# Side-chain swaps in a minibinder against 4-hydroxy-4-methyl-2-oxoglutarate aldolase

The surface this binder covered on 4-hydroxy-4-methyl-2-oxoglutarate aldolase consisted of a short helix, the loop leaving it, and a second loop from much further along the chain. All structures and outcomes here were computed, not measured.

Target sequence: MTVSTADLWDERGPELESIALNFGDFGAKDSFSGPARTVRCYQDNALAKSTLSQPSDGAVLIIDGGGSIATALMGDMIAELAVSNGWAGVVINGAVRDRVALSSMGLGIKALASNPRKSAKTGEGELDVTLEIGGATIRPGAMVFADPDGVVVEK

Starting binder, 93 residues: GFSLIPGKNSVSVLERKPGETGSVVLKYFELDEPEDVIKAIGYLYKIARIAKKNGLKIENLDEQMNFLINLFKDEKIKELLKEAKEKMKKILQ

The two are predicted to dock like this:
């Protein structure tokens, strides 16, 4: 939002963890921050969709898709829900689709890749669980900071 | 305890697992047809009865049911959901 993640790390590094994944920026905002909400799912985007359909107060949703880029967990319709409901951003250990449309949305979007293949909607998953991705532990409610260098979270 | 997460054309029912900070989805309903809404209501009554029997709560029930109700334009569907909300509250008290 205001301070770069690199500067934040220099100042508060012992209080932070860095998510060591090769994220791309797919939304119009390449810097964003907010308290974490978390979803764990695998090639199934129903829970992420339901969560982003709820009003937020500037939260960042961390979606742990297990690193699978074989299906997209979010496309333009789900991203529009996130914008409409006040989400600051989405950080996806997985893939997105509709990247041209996503690039113009007022939302921070970190993801590993794009893939036009959509995920299932069986509904399986976990909400607001502690995640372990990219060498970082992400607890619901922890502040998330993202910019072009990457994503850091409070311990 | 239990919680509901209504989404666009859907609702998820979740439970907080013992010893964990988050929730696991117990059941997910696509709400594309009136029959889907009726099935979801039946399941919600089951959850309310289980919650009452075990001294558990359904978190933010009023708020989430009102959100679900407001997703529909069909007045018959809205009335069914309003009745479901009130019945669930009676079951839980």
């Amino acid at each position: 939002m205001t301070v770069s993640t690199a500067d934040l790390w220099d100042e508060r590094g012992p209080e932070l963890e860095s998510i060591a994944l090769n994220f791309g920026d797919f939304g119009a905002k390449d810097s964003f921050s907010g308290p974490a909400r978390t979803v764990r799912c695998y090639q199934d985007n129903a829970l992420a969709k339901s969560t982003l359909s709820q009003p937020s107060d500037g939260a960042v949703l961390i979606i742990d898709g297990g690193g699978s880029i074989a299906t997209a967990l979010m496309g333009d319709m789900i991203a529009e829900l996130a914008v409409s409901n006040g989400w600051a951003g989405v950080v996806i250990n997985g893939a997105v689709r509709d990247r041209v449309a996503l690039s113009s949305m007022g939302l921070g979007i970190k993801a590993l890749a794009s893939n036009p293949r959509k995920s299932a909607k069986t509904g399986e998953g976990e909400l607001d669980v502690t995640l372990e991705i990219g060498g970082a532990t992400i607890r619901p409610g922890a502040m998330v900071f993202a910019d072009p260098d990457g994503v850091v979270v409070e311990k | 305890g239990f919680s509901l997460i209504p989404g666009k054309n859907s609702v998820s029912v979740l439970e907080r697992k013992p010893g964990e900070t988050g929730s696991v989805v117990l059941k997910y309903f696509e709400l594309d047809e009136p029959e889907d809404v009726i099935k979801a209501i039946g399941y919600l009554y089951k959850i309310a009865r289980i919650a009452k029997k075990n001294g558990l709560k359904i978190e933010n029930l009023d708020e989430q049911m009102n959100f679900l109700i407001n997703l529909f334009k069909d007045e018959k569907i809205k009335e069914l959901l309003k009745e479901a909300k009130e019945k669930m509250k009676k079951i839980l008290q």

The binder laid three strands, a loop and its second helix against target stretches A46 to P55 and K121 to V129. Each round was built on the current lead, meaning the best design up to that point.

## Round 1: F67K

F67, on the binder's second helix, rested against target P55. In the prediction, F67K seemed highly unfavorable to binding when placed in the starting design, and it was dropped. No reliable bound structure emerged. Aromatic rings stack well on proline, and a flexible, charged lysine probably made a poor substitute.

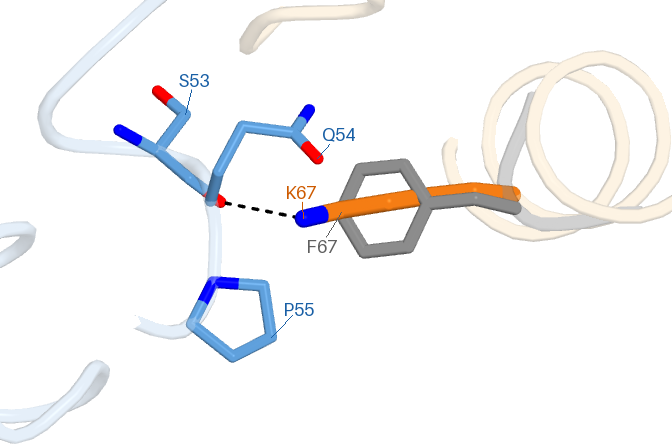
F67K beside target S53, Q54 and P55, with the old side chain gray, the new one orange and target residues blue. Each close-up shows one of several predicted models, with close polar atoms joined by dashes; the text counts only contacts that most of the models share.

## Round 2: I5R

I5, on the binder's first strand, touched target S50, Q54 and L127. A quick computational pass on I5R suggested that it hurt binding, so isoleucine stayed. The variant could not be placed with confidence. A long, charged arginine likely fitted badly where the two target stretches met.

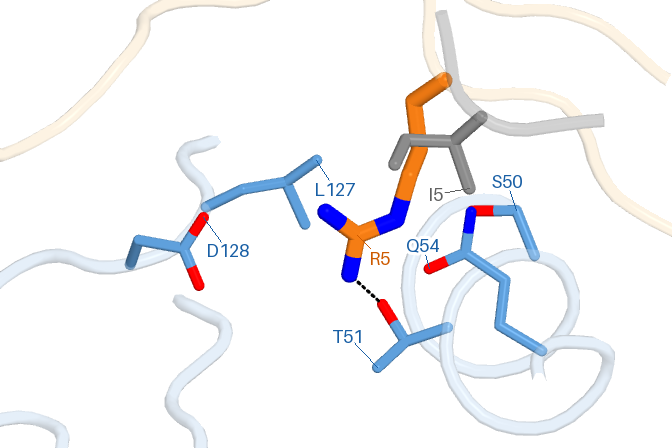
I5R among target S50, T51, Q54, L127 and D128.

## Round 3: G22K

Binder loop residue G22 shared a backbone hydrogen bond with target D128. The G22K variant's predicted binding fell far below the current lead's, and glycine was kept. Its placement was uncertain. Glycine allows backbone angles that other residues resist, which this loop may have needed.

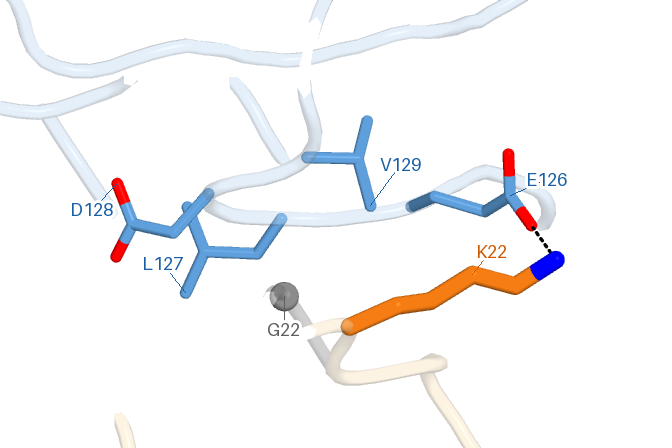
G22K near target E126, L127, D128 and V129.

## Round 4: L14E and E30L

L14, on the binder's second strand, leaned on target L127, while E30, on its third, grazed target K121. L14E plus E30L versus the current lead: predicted to be much weaker, and discarded. No dependable complex was obtained. Putting a charge against L127 was plausibly costly, but either swap could have been responsible.

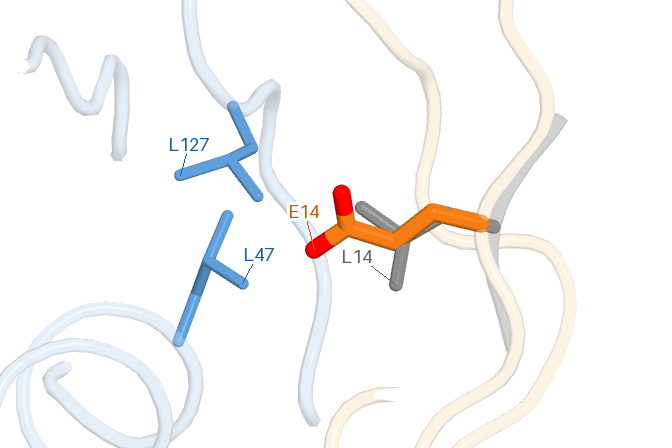
L14E with target L47 and L127, the variant overlaid on the earlier design's pose.

## Round 5: V25L

V25, on the binder's third strand, contacted target L47 and G123 and paired its backbone with G125. The computed effect of V25L on binding was positive, making this the current lead.

Leucine kept those contacts and added target E124. Elsewhere, binder S12 replaced S10 as the hydrogen-bond partner of target S50, and binder Y28 gained a hydrogen bond to K49 and packing against K121. Binder I5 and V24 lost their packing against L127 and E126, respectively. The benefit may have come from this reseating of the strands more than from added bulk.

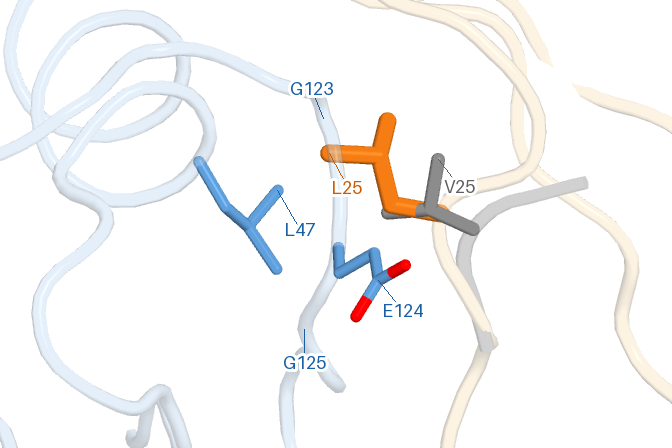
V25L against target L47, G123, E124 and G125.

## Round 6: P6F and S12D

The backbone of P6, on the binder's first strand, hydrogen-bonded to target Q54, and S12, on its second, bonded to target S50. Together, P6F and S12D appeared to impair predicted binding severely, and neither was retained. There was no trustworthy structure to inspect. Both hydrogen bonds were potentially disturbed, and this round could not separate the effects.

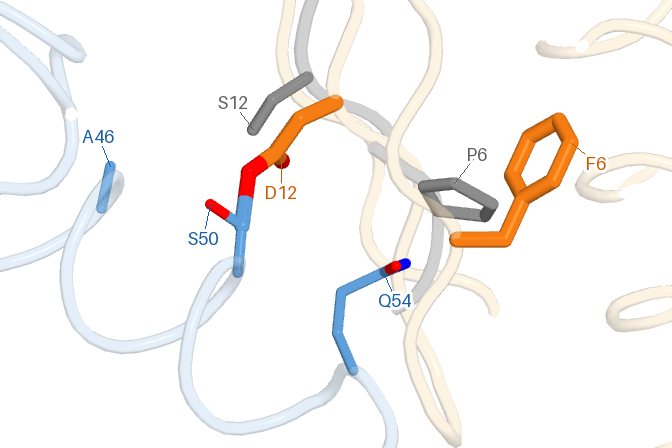
S12D and P6F with target A46, S50 and Q54.

## Round 7: L26N and Y28F

On the binder's third strand, L26 brushed target G123, while Y28 lay against A46 and K121 and hydrogen-bonded to K49. Placed in the current lead, L26N and Y28F seemed unfavorable to modelled binding and were left behind.

N26 made no lasting contact. F28 kept the ring packing but lacked the hydroxyl for K49, and binder K8 gained a backbone hydrogen bond to target S53. The missing hydroxyl or asparagine's poor fit to a strand could have explained the decline.

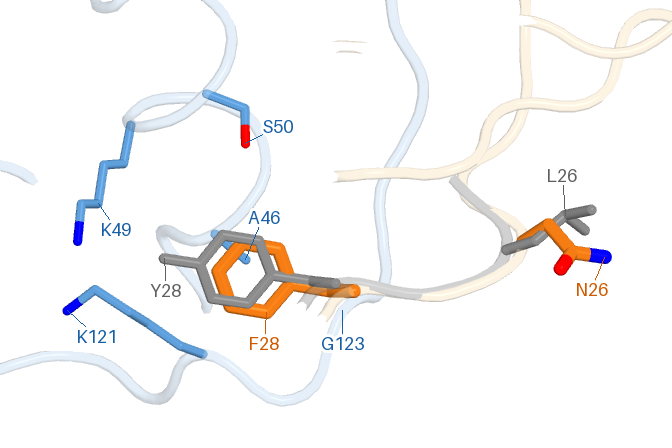
Y28F and L26N near target A46, K49, S50, K121 and G123.

## Round 8: S23M and F67Y

Binder loop residue S23 paired its backbone with target L127, and binder F67 sat on P55. On a quick predictive pass, S23M with F67Y seemed to help binding, and both entered the current lead.

M23 kept the backbone bond and added side-chain packing against L127. Y67 stayed on P55 and hydrogen-bonded to the backbone of target S53. Either addition might have supplied the gain.

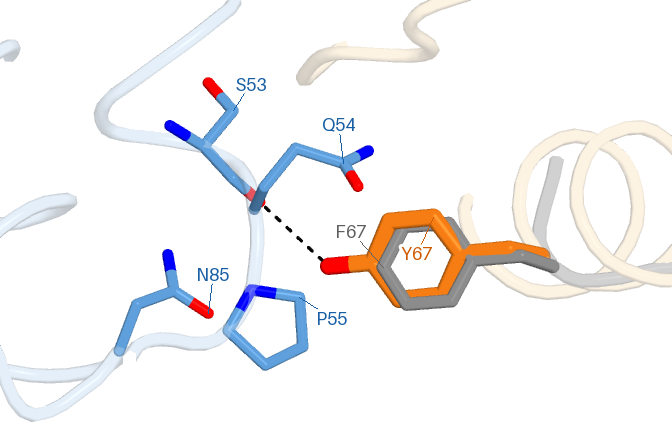
F67Y beside target S53, Q54, P55 and N85.

## Round 9: S12E

Binder S12 offered a hydrogen bond to target S50. The S12E variant greatly underperformed the current lead in predicted binding, so serine remained. No convincing bound arrangement was found. As the aspartate in round 6 had hinted, this spot against the target helix probably had little tolerance for a larger, acidic group.

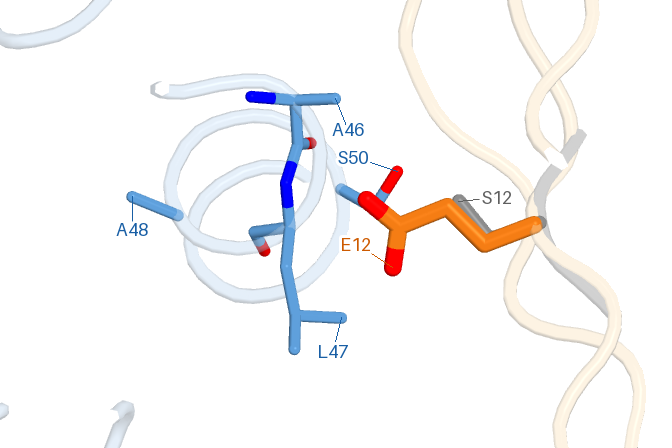
S12E with target A46, L47, A48 and S50, superimposed on the earlier design's pose.

## Round 10: E30I

By now, binder E30 formed a salt bridge with target K49. E30I versus the current lead: far weaker by computation, and not adopted. The binder's position was unresolved. Isoleucine cannot pair with lysine's charge, which likely mattered, and losing this glutamate may also have contributed in round 4.

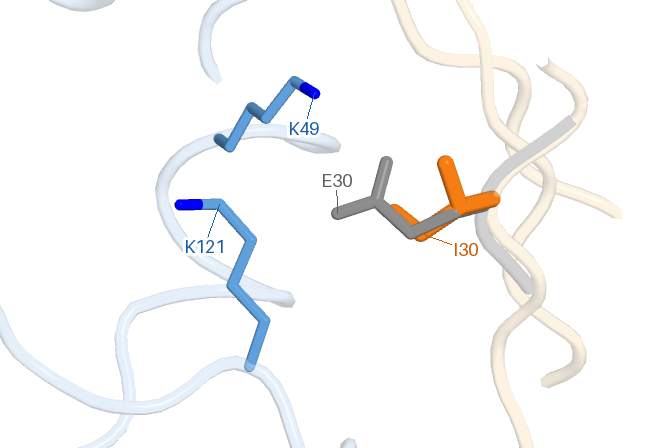
E30I near target K49 and K121, laid over the earlier design's pose.

## Round 11: V24K and Y67F

V24, on the binder's third strand, only skimmed target G125 and E126, while binder Y67 touched P55 and bonded to the S53 backbone. The predicted effect of V24K with Y67F was positive, and both were carried forward.

K24 remained a marginal contact, F67 kept P55 but gave up the hydrogen bond, and binder M23 lost its packing against L127. These contacts did not explain the gain. Lysine might have favored the nearby acidic target loop, but no salt bridge appeared and neither swap was tested alone.

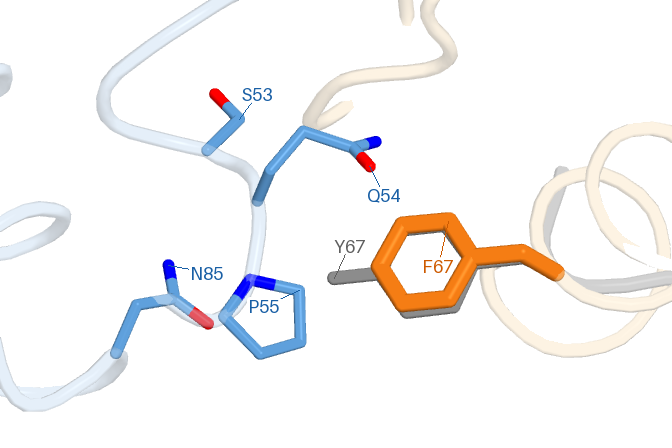
Y67F alongside target S53, Q54, P55 and N85.

## Round 12: L25A

Binder L25 touched target L47, G123 and E124 and paired with the G125 backbone. L25A appeared to have essentially no effect on predicted binding, and the current lead kept leucine.

Alanine held only E124 and the backbone bond. Binder I5 and M23 regained L127, and K8 made a backbone hydrogen bond to S53, while Y28 lost its bond to K49. The gains may have offset the losses, and a large side chain here seemed dispensable.

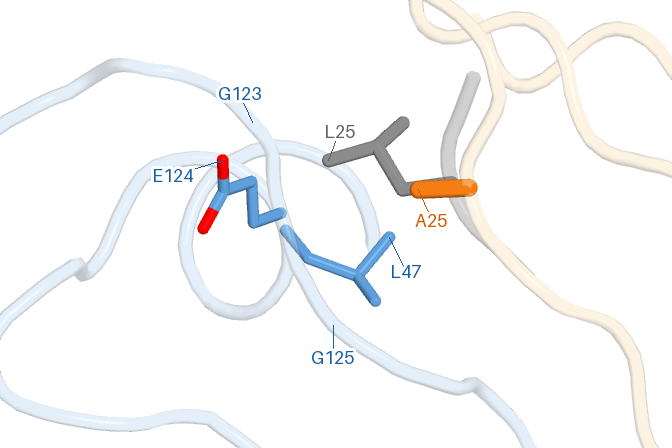
L25A against target L47, G123, E124 and G125.

## Round 13: S10L

S10, on the binder's second strand, made only glancing contact with target K49 and S50. Once in the current lead, S10L seemed favorable to computed binding, and it was kept.

Leucine packed against both residues, although binder K8 lost contact with target L81 and Y28 lost its K49 hydrogen bond. Much of a lysine side chain is hydrocarbon, so covering that part of the helix probably outweighed the losses.

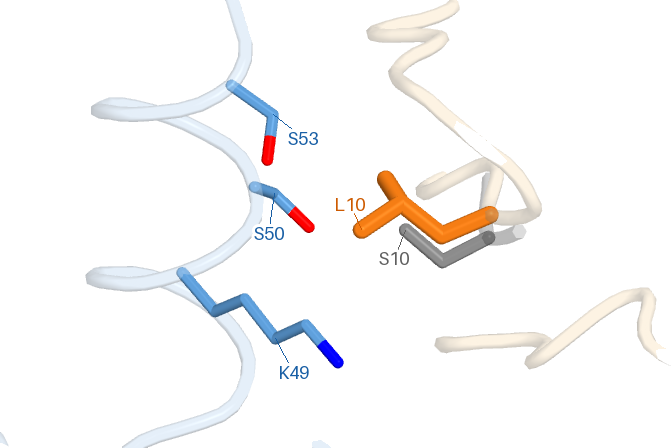
S10L beside target K49, S50 and S53.

## Round 14: M23L and L25R

Binder M23 and L25 made backbone bonds to target L127 and G125, respectively, and L25 also touched L47, G123 and E124. A quick pass predicted that M23L with L25R hurt binding badly, so both were rejected.

The backbone bonds survived. R25 traded its packing for a salt bridge to target D44 and hydrogen bonds to the T122 and G123 backbones. Binder L23 and I5 contacted L127, and binder Q64 bonded to Q54. The added contacts did not account for the drop. Stripping water from arginine may have cost more than its bonds repaid, though M23L could not be cleared.

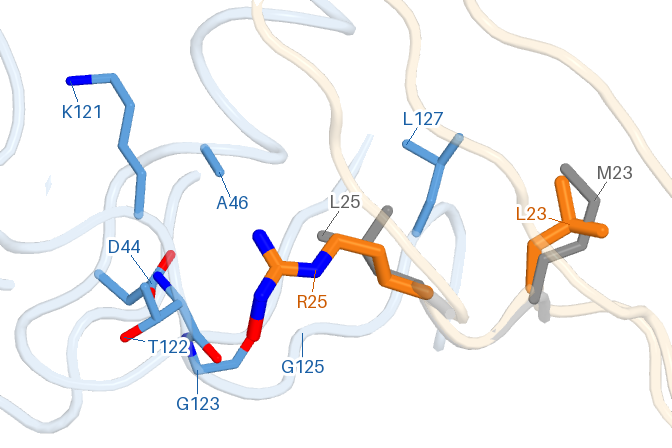
L25R and M23L among target D44, A46, K121, T122, G123, G125 and L127.

## Round 15: K8Y

K8, in a binder loop, lay just within reach of target S53. The K8Y variant's expected binding trailed the current lead's by a wide margin, and lysine stayed. No reliable complex emerged, and so faint an original contact offered little explanation.

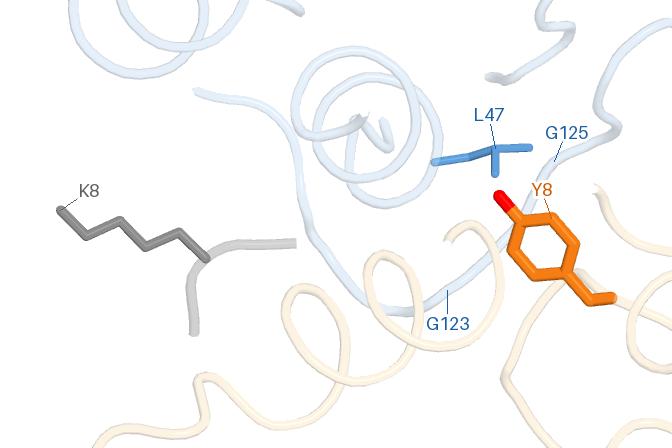
K8Y with target L47, G123 and G125, overlaid on the earlier design's pose.

## Round 16: P6F

Binder P6, whose backbone bonded to target Q54, was now changed alone. P6F versus the current lead: much weaker in the prediction, so proline was retained. The binding geometry was uncertain. Proline may have held the backbone in position for Q54, and this swap could have sufficed to sink round 6.

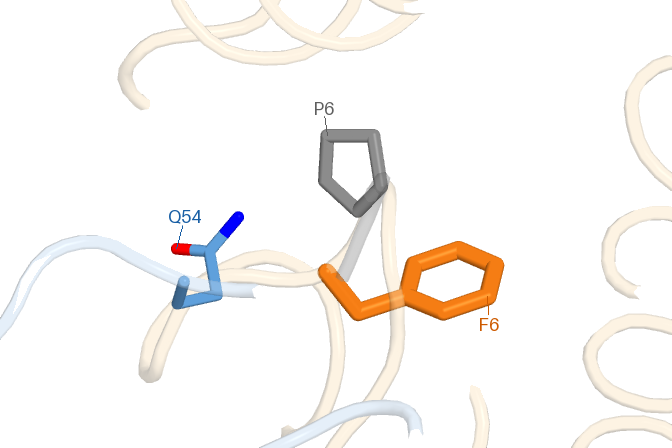
P6F beside target Q54, superimposed on the earlier design's pose.

## The final design and what the target wanted

The best design came from round 13. It carried S10L, S23M, V24K and V25L, and its predicted binding ranked far above the start's.

Final sequence: GFSLIPGKNLVSVLERKPGETGMKLLKYFELDEPEDVIKAIGYLYKIARIAKKNGLKIENLDEQMNFLINLFKDEKIKELLKEAKEKMKKILQ

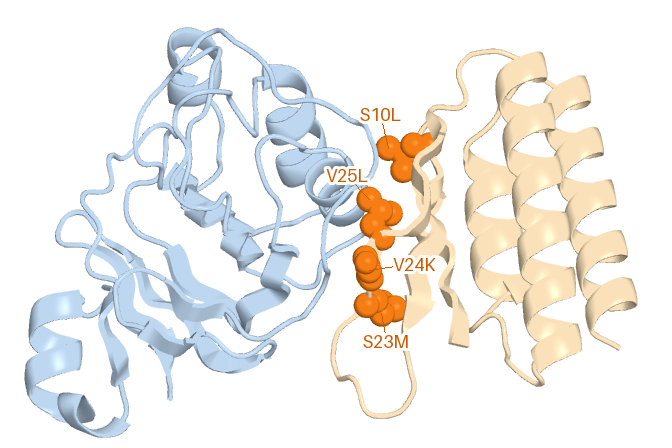
The whole final complex, with the target pale blue, the binder pale orange and side chains that differ from the start as orange spheres.

Along the target helix and the loop after it, the predictions favored aliphatic side chains at binder positions 5 and 10 and an aromatic ring at 67 over P55. They also favored proline at 6 by Q54, a small serine at 12 for S50, tyrosine at 28 against A46 and K121, and glutamate at 30 for K49.

Along the other target loop, they favored backbone pairing from binder positions 23 and 25 to L127 and G125, with leucine or alanine at 25 and leucine at 14 against L127. Support for binder L14, M23, K24 and Y28 came only from paired swaps.

The predictions argued against positive charge at binder positions 5 and 67, acids at 12, and the replacements tried for P6, K8, G22 and E30. Charge at 14 or 25 also looked risky, even when arginine at 25 brought new polar contacts.